# Reshaping an antibody Fv against a winged helix-turn-helix protein

The target was an ArnR1-like winged helix-turn-helix domain-containing protein from a Nitrososphaeria archaeon: MGRRGKIEIYMDILESALDGKGATNLSYRASLSYVQFQKSLEKLLDRGLLKIDDKTKLYKTTEHGRKLLKHWKKMERILGA

The starting Fv had a heavy chain (HC) and a light chain (LC), each numbered sequentially: VH: QVQLQQPGTELVKPGASVKLSCKASGYTFTSASYHWVKQRPGQGLEWIGHISPKYLIINYNEKFKRMATLTVDKSSSTAYMQLSSLTSEDSAVYYCARLRITDDIYEVYWGQGTSVTVSS VL: EIQMTQTTSSLSASLGDRVTISCRASQDIDRNLNWYQQKPDGTVKLLIYYSSKLHSGVPSRFSGSGSGTDYSLTISNLEQEDIATYFCQQDYSLPFTFGGGTKLEIK

Predicted starting complex, target first:
């Protein structure tokens, strides 16, 4: 089946949120169902890879998230994905 | 066990507003999202919107966006929905529901509903 | 917005029967389909989520199936307590939408 794995979904969200995104826009750009988005948000927020700004309600990839995304892109390039 | 307490009935005049409550117990209030659903007598269910204190998210069904306002009070573990400018079309039972979704959890619990009657 | 259709609005069956309630979505919802039971007193409970997964505490005589646009709830060995209205609901995208409901009566 052509579904993305969990890690790929997380990286898509982190990449989309580099410049800040509202929840609806972020879910849309990552091509996520409501349930997948809720599960992904819980993981990324709990792990400190994503944060939310109380005032703007925008989601933004943290410094830790950016570093993880950079490593994943290196791995992807090496393995030819 | 998670319980959601809603008042049983509300009587309201046309043009007025009502603030419906949904008091949560038996679980940490901020660990879930709170959804509101309308059911007119003998009819189906319509999703109004939800509010998540954990994720700082509020979303409305566009059909209800101009009349419904969702809030929470963490100190009383209560979710609220204010409905404004009521007409007879708004007479219905209004349910709140608590959703918690994680990798390992899919939990949904409903309140008993509040019957709102709008009559002149 | 995704429309959910339950073409059967009411159904009568005997105790011990096996019944199937159908639900169709206006687009592929990738098994993001829930089934709810609403008792005559208004009490609503989740039975099935993600098309086929049993919610905690739900008897195993309830089962769900389907993918894409077509879904069903099957109730085996009907019991008196199964008198209720059954709603499908998609949680693929907001706004959540519900089918019109299927009222089950026991002869």
């Amino acid at each position: 089946m052509g579904r993305r794995g969990k890690i790929e979904i997380y990286m898509d969200i982190l990449e989309s949120a580099l410049d800040g995104k509202g929840a609806t826009n972020l879910s849309y750009r990552a091509s996520l169902s409501y349930v997948q988005f809720q599960k992904s948000l819980e993981k990324l927020l709990d792990r400190g890879l994503l944060k939310i700004d109380d005032k703007t309600k925008l989601y933004k990839t943290t410094e830790h998230g950016r570093k993880l995304l950079k490593h994943w892109k290196k791995m992807e390039r090496i393995l030819g994905a | 066990q998670v319980q959601l307490q809603q008042p049983g009935t509300e009587l309201v005049k046309p043009g007025a507003s009502v603030k419906l409550s949904c008091k949560a117990s038996g679980y940490t209030f901020t660990s879930a999202s709170y959804h509101w659903v309308k059911q007119r007598p003998g009819q189906g269910l319509e999703w109004i919107g939800h509010i998540s204190p954990k994720y700082l998210i509020i979303n409305y069904n566009e059909k209800f966006k101009r009349m419904a306002t969702l809030t929470v009070d963490k100190s009383s573990s209560t979710a609220y929905m204010q409905l404004s400018s009521l007409t007879s079309e708004d007479s219905a039972v209004y349910y709140c529901a608590r959703l918690r979704i994680t990798d390992d959890i899919y939990e949904v619990y409903w309140g008993q509903g509040t019957s709102v009657t709008v009559s002149s | 917005e995704i429309q959910m259709t339950q073409t059967t609005s009411s159904l009568s069956a005997s105790l011990g029967d096996r019944v199937t309630i159908s639900c169709r979505a206006s687009q592929d919802i990738d098994r993001n389909l829930n089934w709810y039971q609403q008792k005559p007193d208004g009490t609503v409970k989740l039975l099935i989520y993600y098309s086929s997964k049993l919610h905690s505490g739900v008897p195993s005589r309830f089962s769900g199936s389907g993918s894409g646009t077509d879904y069903s709830l099957t109730i085996s060995n009907l019991e008196q307590e199964d008198i209720a209205t059954y709603f499908c609901q998609q949680d693929y995208s907001l706004p959540f939408t519900f089918g019109g409901g299927t009222k089950l009566e026991i002869k």

Every structure and change in binding described here was computed, not measured.

## The CDR loops and the target's helices

The mutations HC T102S and LC N32I/S93M were predicted to make the Fv a looser binder than its parent, the starting design. HC T102 had rested against target E42, while LC N32 grazed target S33 and V35, and LC S93 grazed target Y34. The variant had no reliable modelled pose, so the cause stayed unclear.

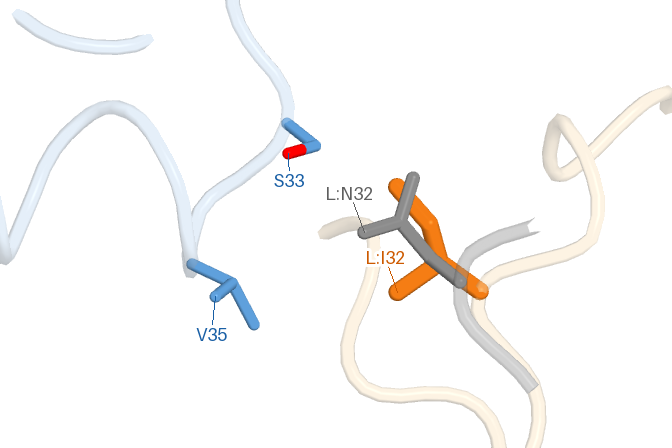
LC N32I beside target S33 and V35, with the old side chain gray, the new one orange and target residues blue. Only one of the repeated predictions is pictured each time, with dashes for its possible hydrogen bonds; the text goes by what most predictions agree on, which may be fewer bonds.

For the HC I57L/N59H and LC D91R variant, the interface was predicted to bind far worse. HC I57 had leaned on target Y59, HC N59 had skimmed target T24, and LC D91 had sat against target V35. A long, oppositely charged arginine may have fitted poorly there, but no dependable structure emerged to check this.

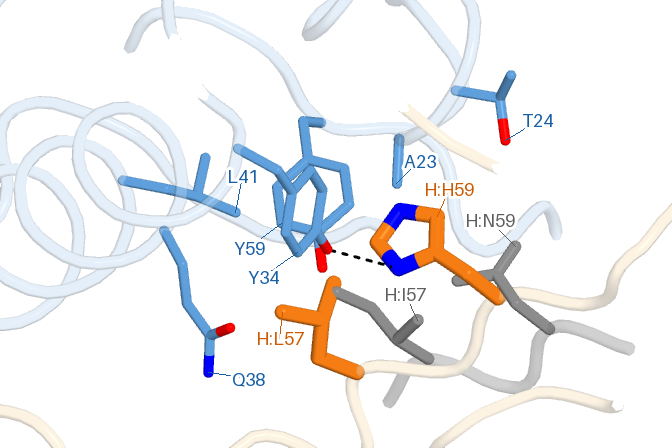
HC I57L/N59H with target A23, T24, Y34, Q38, L41 and Y59.

With HC H35G/Y55E/D103L, the Fv ranked far below the parent in predicted binding, and its placement became uncertain. HC H35 had only brushed target Y34, but HC Y55 had covered target L45, and HC D103 had formed salt bridges with target K6 and K43. Putting a charge beside leucine and removing the lysines' partner could both have been costly.

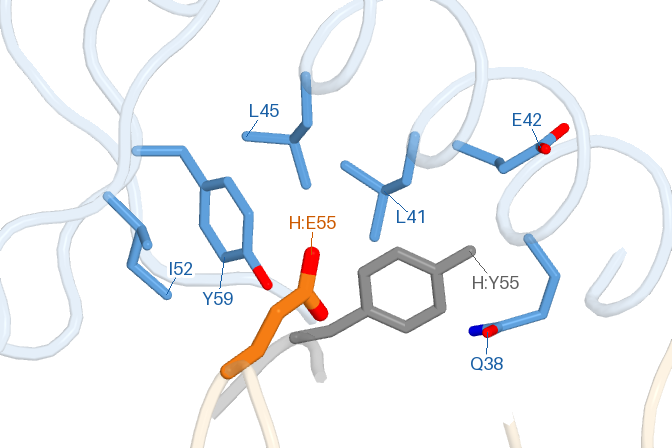
HC Y55E, laid onto the parent's pose, with target Q38, L41, E42, L45, I52 and Y59.

When HC R100E/T102S was introduced, the modelled complex was about as tight as before, and the parent was kept. Neither arginine nor glutamate at HC 100 held a steady contact. The smaller HC S102 gave up threonine's packing against target E42 and only grazed target K39, while HC I57 gained contact with target I52.

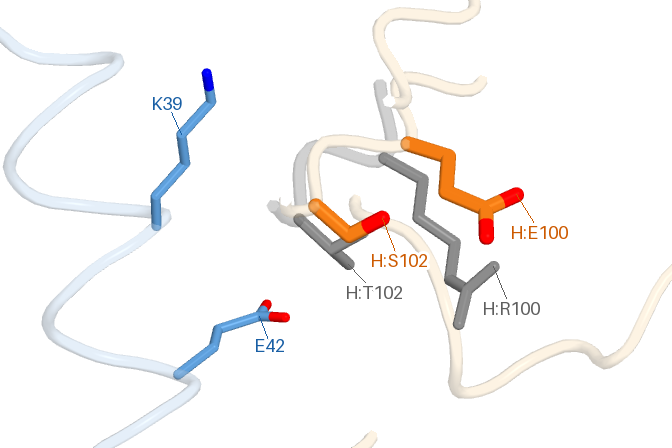
HC R100E/T102S with target K39 and E42.

So here was the deal with HC L56R/I57Y/D103R: it was predicted to bind far worse, with no trustworthy pose. HC L56 had lightly touched target K57, and HC D103 had paired with target K6 and K43, so both new arginines may have met repulsion from lysines. Tyrosine also added bulk where HC I57 had met target Y59.

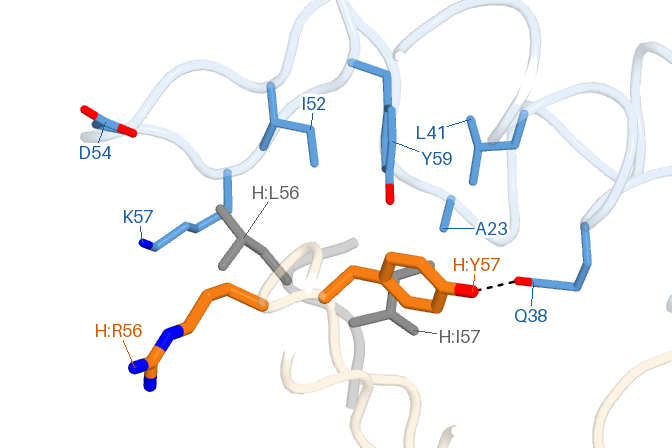
HC L56R/I57Y with target A23, Q38, L41, I52, D54, K57 and Y59.

## CDR-H2 and the surface around target E42

The thing to know about HC Y34F/Y55L was that it strengthened the predicted interaction, making this variant the new parent. HC 34 had no steady target contact before or after. Where HC Y55 had lain against target L45, leucine packed against target Q38 and E42 and made a backbone hydrogen bond to target Y59.

Nearby, HC K54 gained packing and a salt bridge with target E42, and HC H50 gained a hydrogen bond to target Y34. The smaller leucine may have let the loop settle closer, although neither mutation was tested alone.

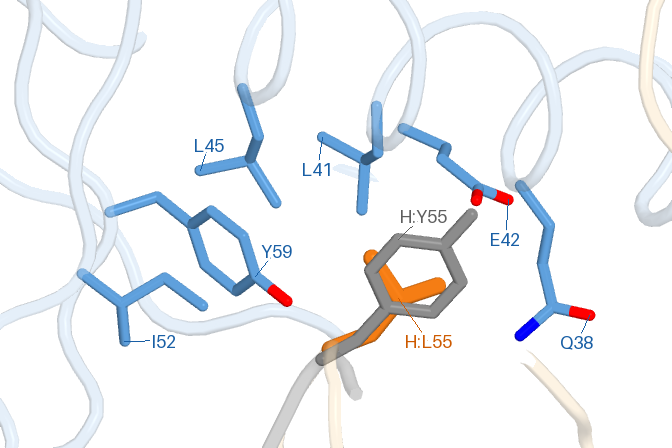
HC Y55L with target Q38, L41, E42, L45, I52 and Y59.

HC L55M/T102Q with LC Y92H was expected to make a looser binder than this parent. HC M55 reached target L41, E42 and L45 and kept the backbone bond, and LC H92 preserved tyrosine's contacts. HC Q102, however, lost threonine's faint touch on target K39 and E42.

Elsewhere, HC H50 lost its hydrogen bond, and HC D103 lost salt bridges to target K6 and K39. A new bridge from HC D104 to target K39 apparently did not compensate.

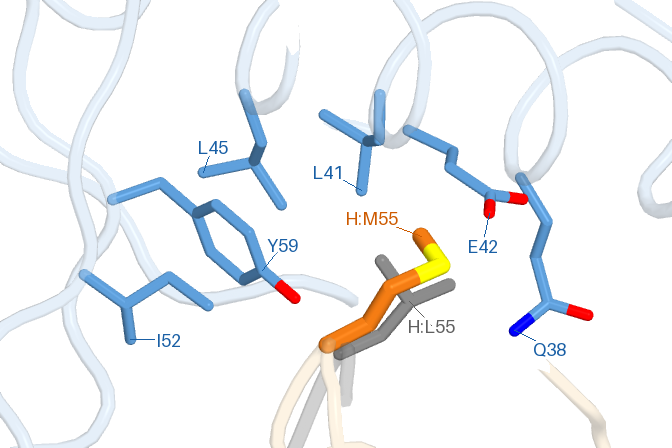
HC L55M among target Q38, L41, E42, L45, I52 and Y59.

For the HC L55Y and LC R31G variant, computed binding was worse. LC 31 had no steady contact either way. The restored tyrosine met target L41, E42 and L45 and kept the backbone bond, but no longer packed against target Q38.

Although HC T102 gained packing against target E42, HC K54 lost its own, and HC H50 and N59 lost hydrogen bonds to target Y34. This again suggested that leucine better suited the surrounding loop.

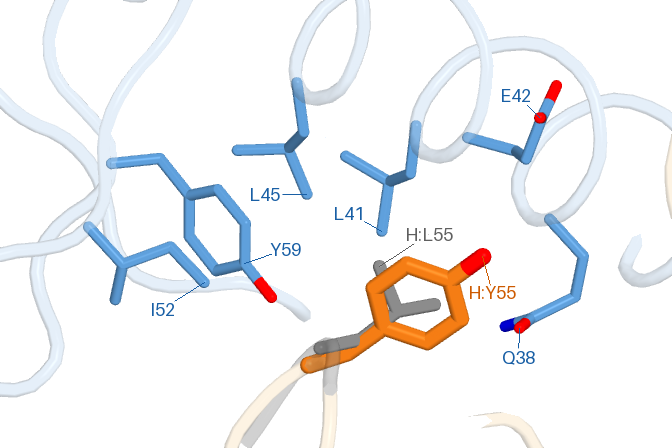
HC L55Y beside target Q38, L41, E42, L45, I52 and Y59.

With HC L55I and LC L94E, the Fv fell far below the parent in predicted binding and could not be placed reliably. Isoleucine branches closer to the backbone than leucine, which may have disturbed the fit against target Q38 and E42. Glutamate, meanwhile, put a charge where LC L94 had offered a nonpolar surface to target Y34.

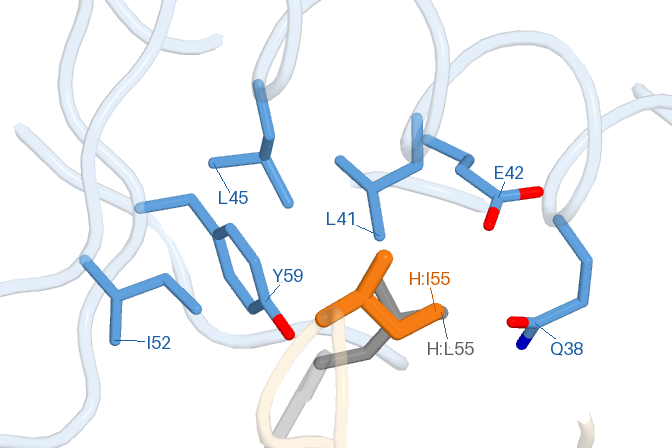
HC L55I with target Q38, L41, E42, L45, I52 and Y59.

When HC H50T/L55S/I101W was introduced, the predicted complex was far weaker, and its geometry was unresolved. HC H50 had packed against and hydrogen-bonded to target Y34, HC L55 had covered target Q38 and E42, and HC I101 had leaned on target K39. Shrinking the first two could have left gaps, while tryptophan could have crowded the helix.

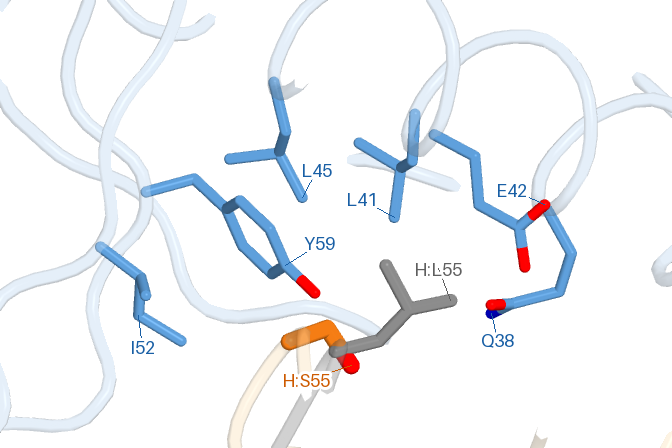
HC L55S among target Q38, L41, E42, L45, I52 and Y59.

## The light chain at target S33 and Y34

As for LC N32S/Y92L/L94P, it was predicted to bind better, and it became the parent. The local contacts hardly changed. LC S32 still grazed target S33, LC L92 kept both the packing against target S33 and the backbone-to-backbone hydrogen bond with target Y34, and LC P94 still lay against that tyrosine.

Across the interface, HC S52 gained a hydrogen bond to target Q38 and HC I57 packed against the same glutamine, while HC H50 lost its bond to target Y34. Proline may have stiffened CDR-L3 in a useful shape, but the contacts did not single out any mutation.

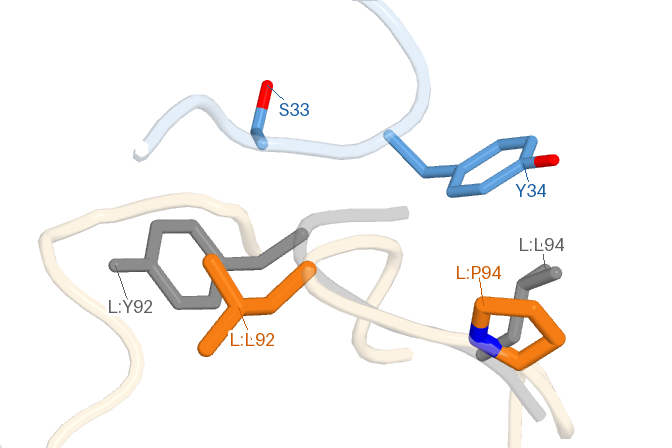
LC Y92L/L94P beside target S33 and Y34.

## The heavy chain at target E42 and D46

The thing to know about HC K54R/R100E/I101L was that it strengthened the modelled interaction, and all three mutations were carried forward. HC R54 kept lysine's salt bridges with target E42 and D46 and extended its packing from E42 to L45 and D46. Arginine's broad, charged tip plausibly suited this acidic patch.

HC 100 traded the salt bridge it had by then formed with target E42 for a backbone hydrogen bond to target K39. HC 101 moved from target V35 and K39 to Q38 and E42. HC L99 and Y106 picked up target V35, and HC D104 paired with target K6. Together, the gains apparently outweighed the lost contacts of HC I57 with target Q38, LC D30 with target R3 and LC D91 with target V35.

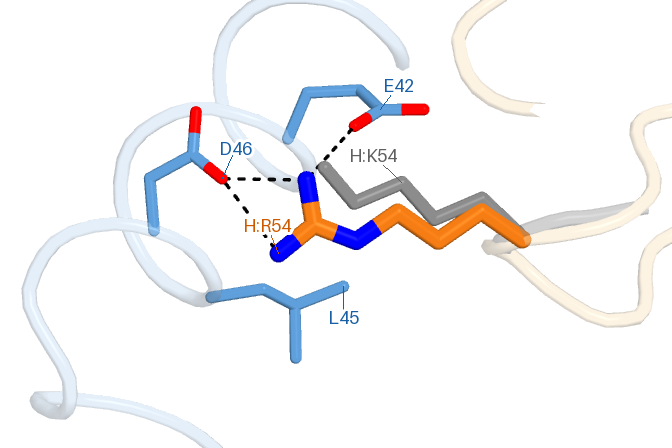
HC K54R with target E42, L45 and D46.

HC S31H/T102Q was predicted to make the binder neither tighter nor looser, so the parent stayed. HC 31 still skimmed target E42, HC 102 still skimmed target K39, and both now brushed target D46. The longer side chains seemed to reach farther without gaining a firm hold.

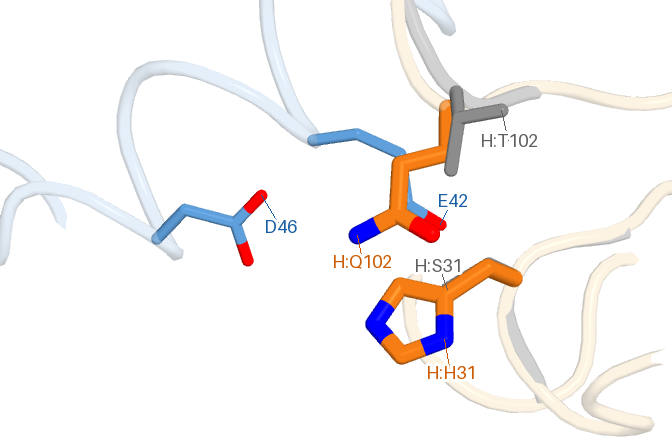
HC S31H/T102Q near target E42 and D46.

## Around target Y34, V35 and Q38

For the HC N59K/E100Y variant, the interface was computed to bind far worse. HC K59 lost asparagine's hydrogen bond to target Y34, merely grazing it and target T24, while HC Y100 lost the backbone bond to target K39. HC L101 slid from target Q38 and E42 to V35, which HC L99 released. Renewed contact between HC H50 and target Y34 apparently could not offset these losses.

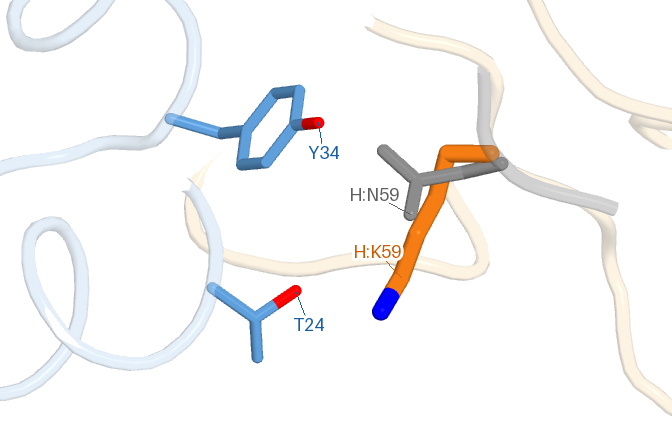
HC N59K beside target T24 and Y34.

With HC R54G/L99I and LC D91N, the Fv ranked far below the parent as a predicted binder. Glycine erased the packing and salt bridges of HC R54 around target E42 and D46, probably the largest cost, though it was not isolated. HC I99 kept only a faint touch on target V35. LC N91 retained the backbone-to-backbone bond with target Y34, and HC H50 gained packing against that tyrosine.

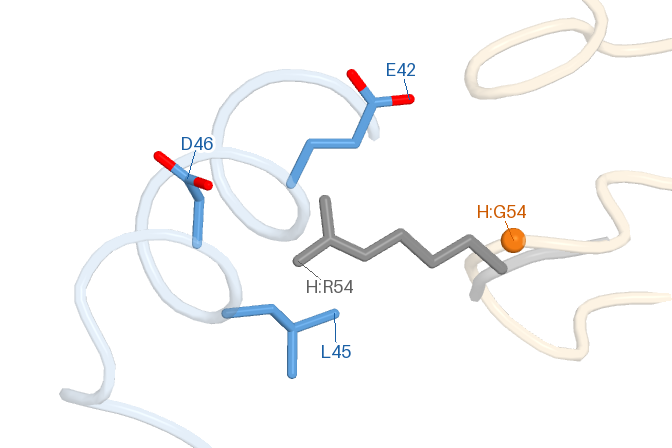
HC R54G with target E42, L45 and D46.

When HC S33T/L55F and LC F96Y were introduced, the complex was predicted to be far weaker, with no credible pose. HC S33 had grazed target Q38, HC L55 had nestled against target Q38, L41 and E42, and LC F96 had pressed on target Y34. Each replacement was larger, so crowding was a plausible but unconfirmed cause.

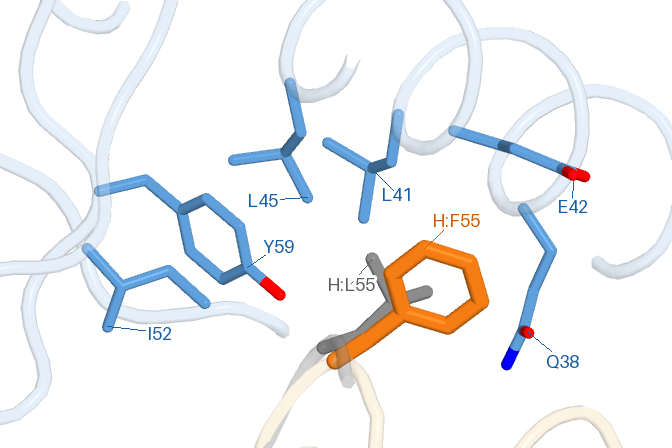
HC L55F among target Q38, L41, E42, L45, I52 and Y59.

## The whole interface

The best design carried HC Y34F/K54R/Y55L/R100E/I101L and LC N32S/Y92L/L94P. It was predicted to bind far better than the starting Fv, through a confidently modelled interface.

Its sequence was: VH: QVQLQQPGTELVKPGASVKLSCKASGYTFTSASFHWVKQRPGQGLEWIGHISPRLLIINYNEKFKRMATLTVDKSSSTAYMQLSSLTSEDSAVYYCARLELTDDIYEVYWGQGTSVTVSS VL: EIQMTQTTSSLSASLGDRVTISCRASQDIDRSLNWYQQKPDGTVKLLIYYSSKLHSGVPSRFSGSGSGTDYSLTISNLEQEDIATYFCQQDLSPPFTFGGGTKLEIK

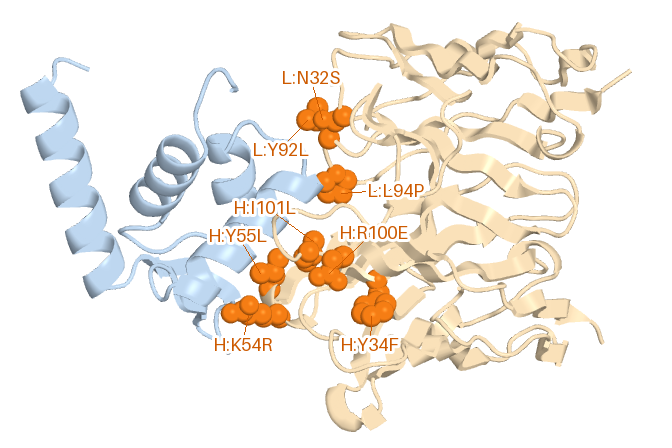
The final complex, with the target pale blue, the binder pale orange and side chains that differ from the start as orange spheres.

The predictions favored a binder that followed the target's helix from Y34 to D46. At the acidic end, that meant a long positive side chain at HC 54, with arginine pairing with target E42 and D46. In the middle, leucines at HC 55 and 101 covered target Q38 and E42, and the small, polar HC S52 hydrogen-bonded to Q38. HC L99 and Y106 supplied nonpolar surface for target V35, backbone bonds from HC 100 and 105 held target K39, and the acidic HC D104 met target K6.

Around target Y34, the favored arrangement combined a hydrogen bond from HC N59, backbone bonds from LC 91 and 92, and nonpolar packing from HC I57 and LC P94 and F96.

Because mutations always came in groups, the warnings were less certain for any single position. The predictions disfavored variants that replaced leucine at HC 55, stripped the side chain from HC 54 or removed the acid at HC 103. They also went against those that put lysine at HC 59, arginine at LC 91 or glutamate at LC 94, close to target Y34 and V35.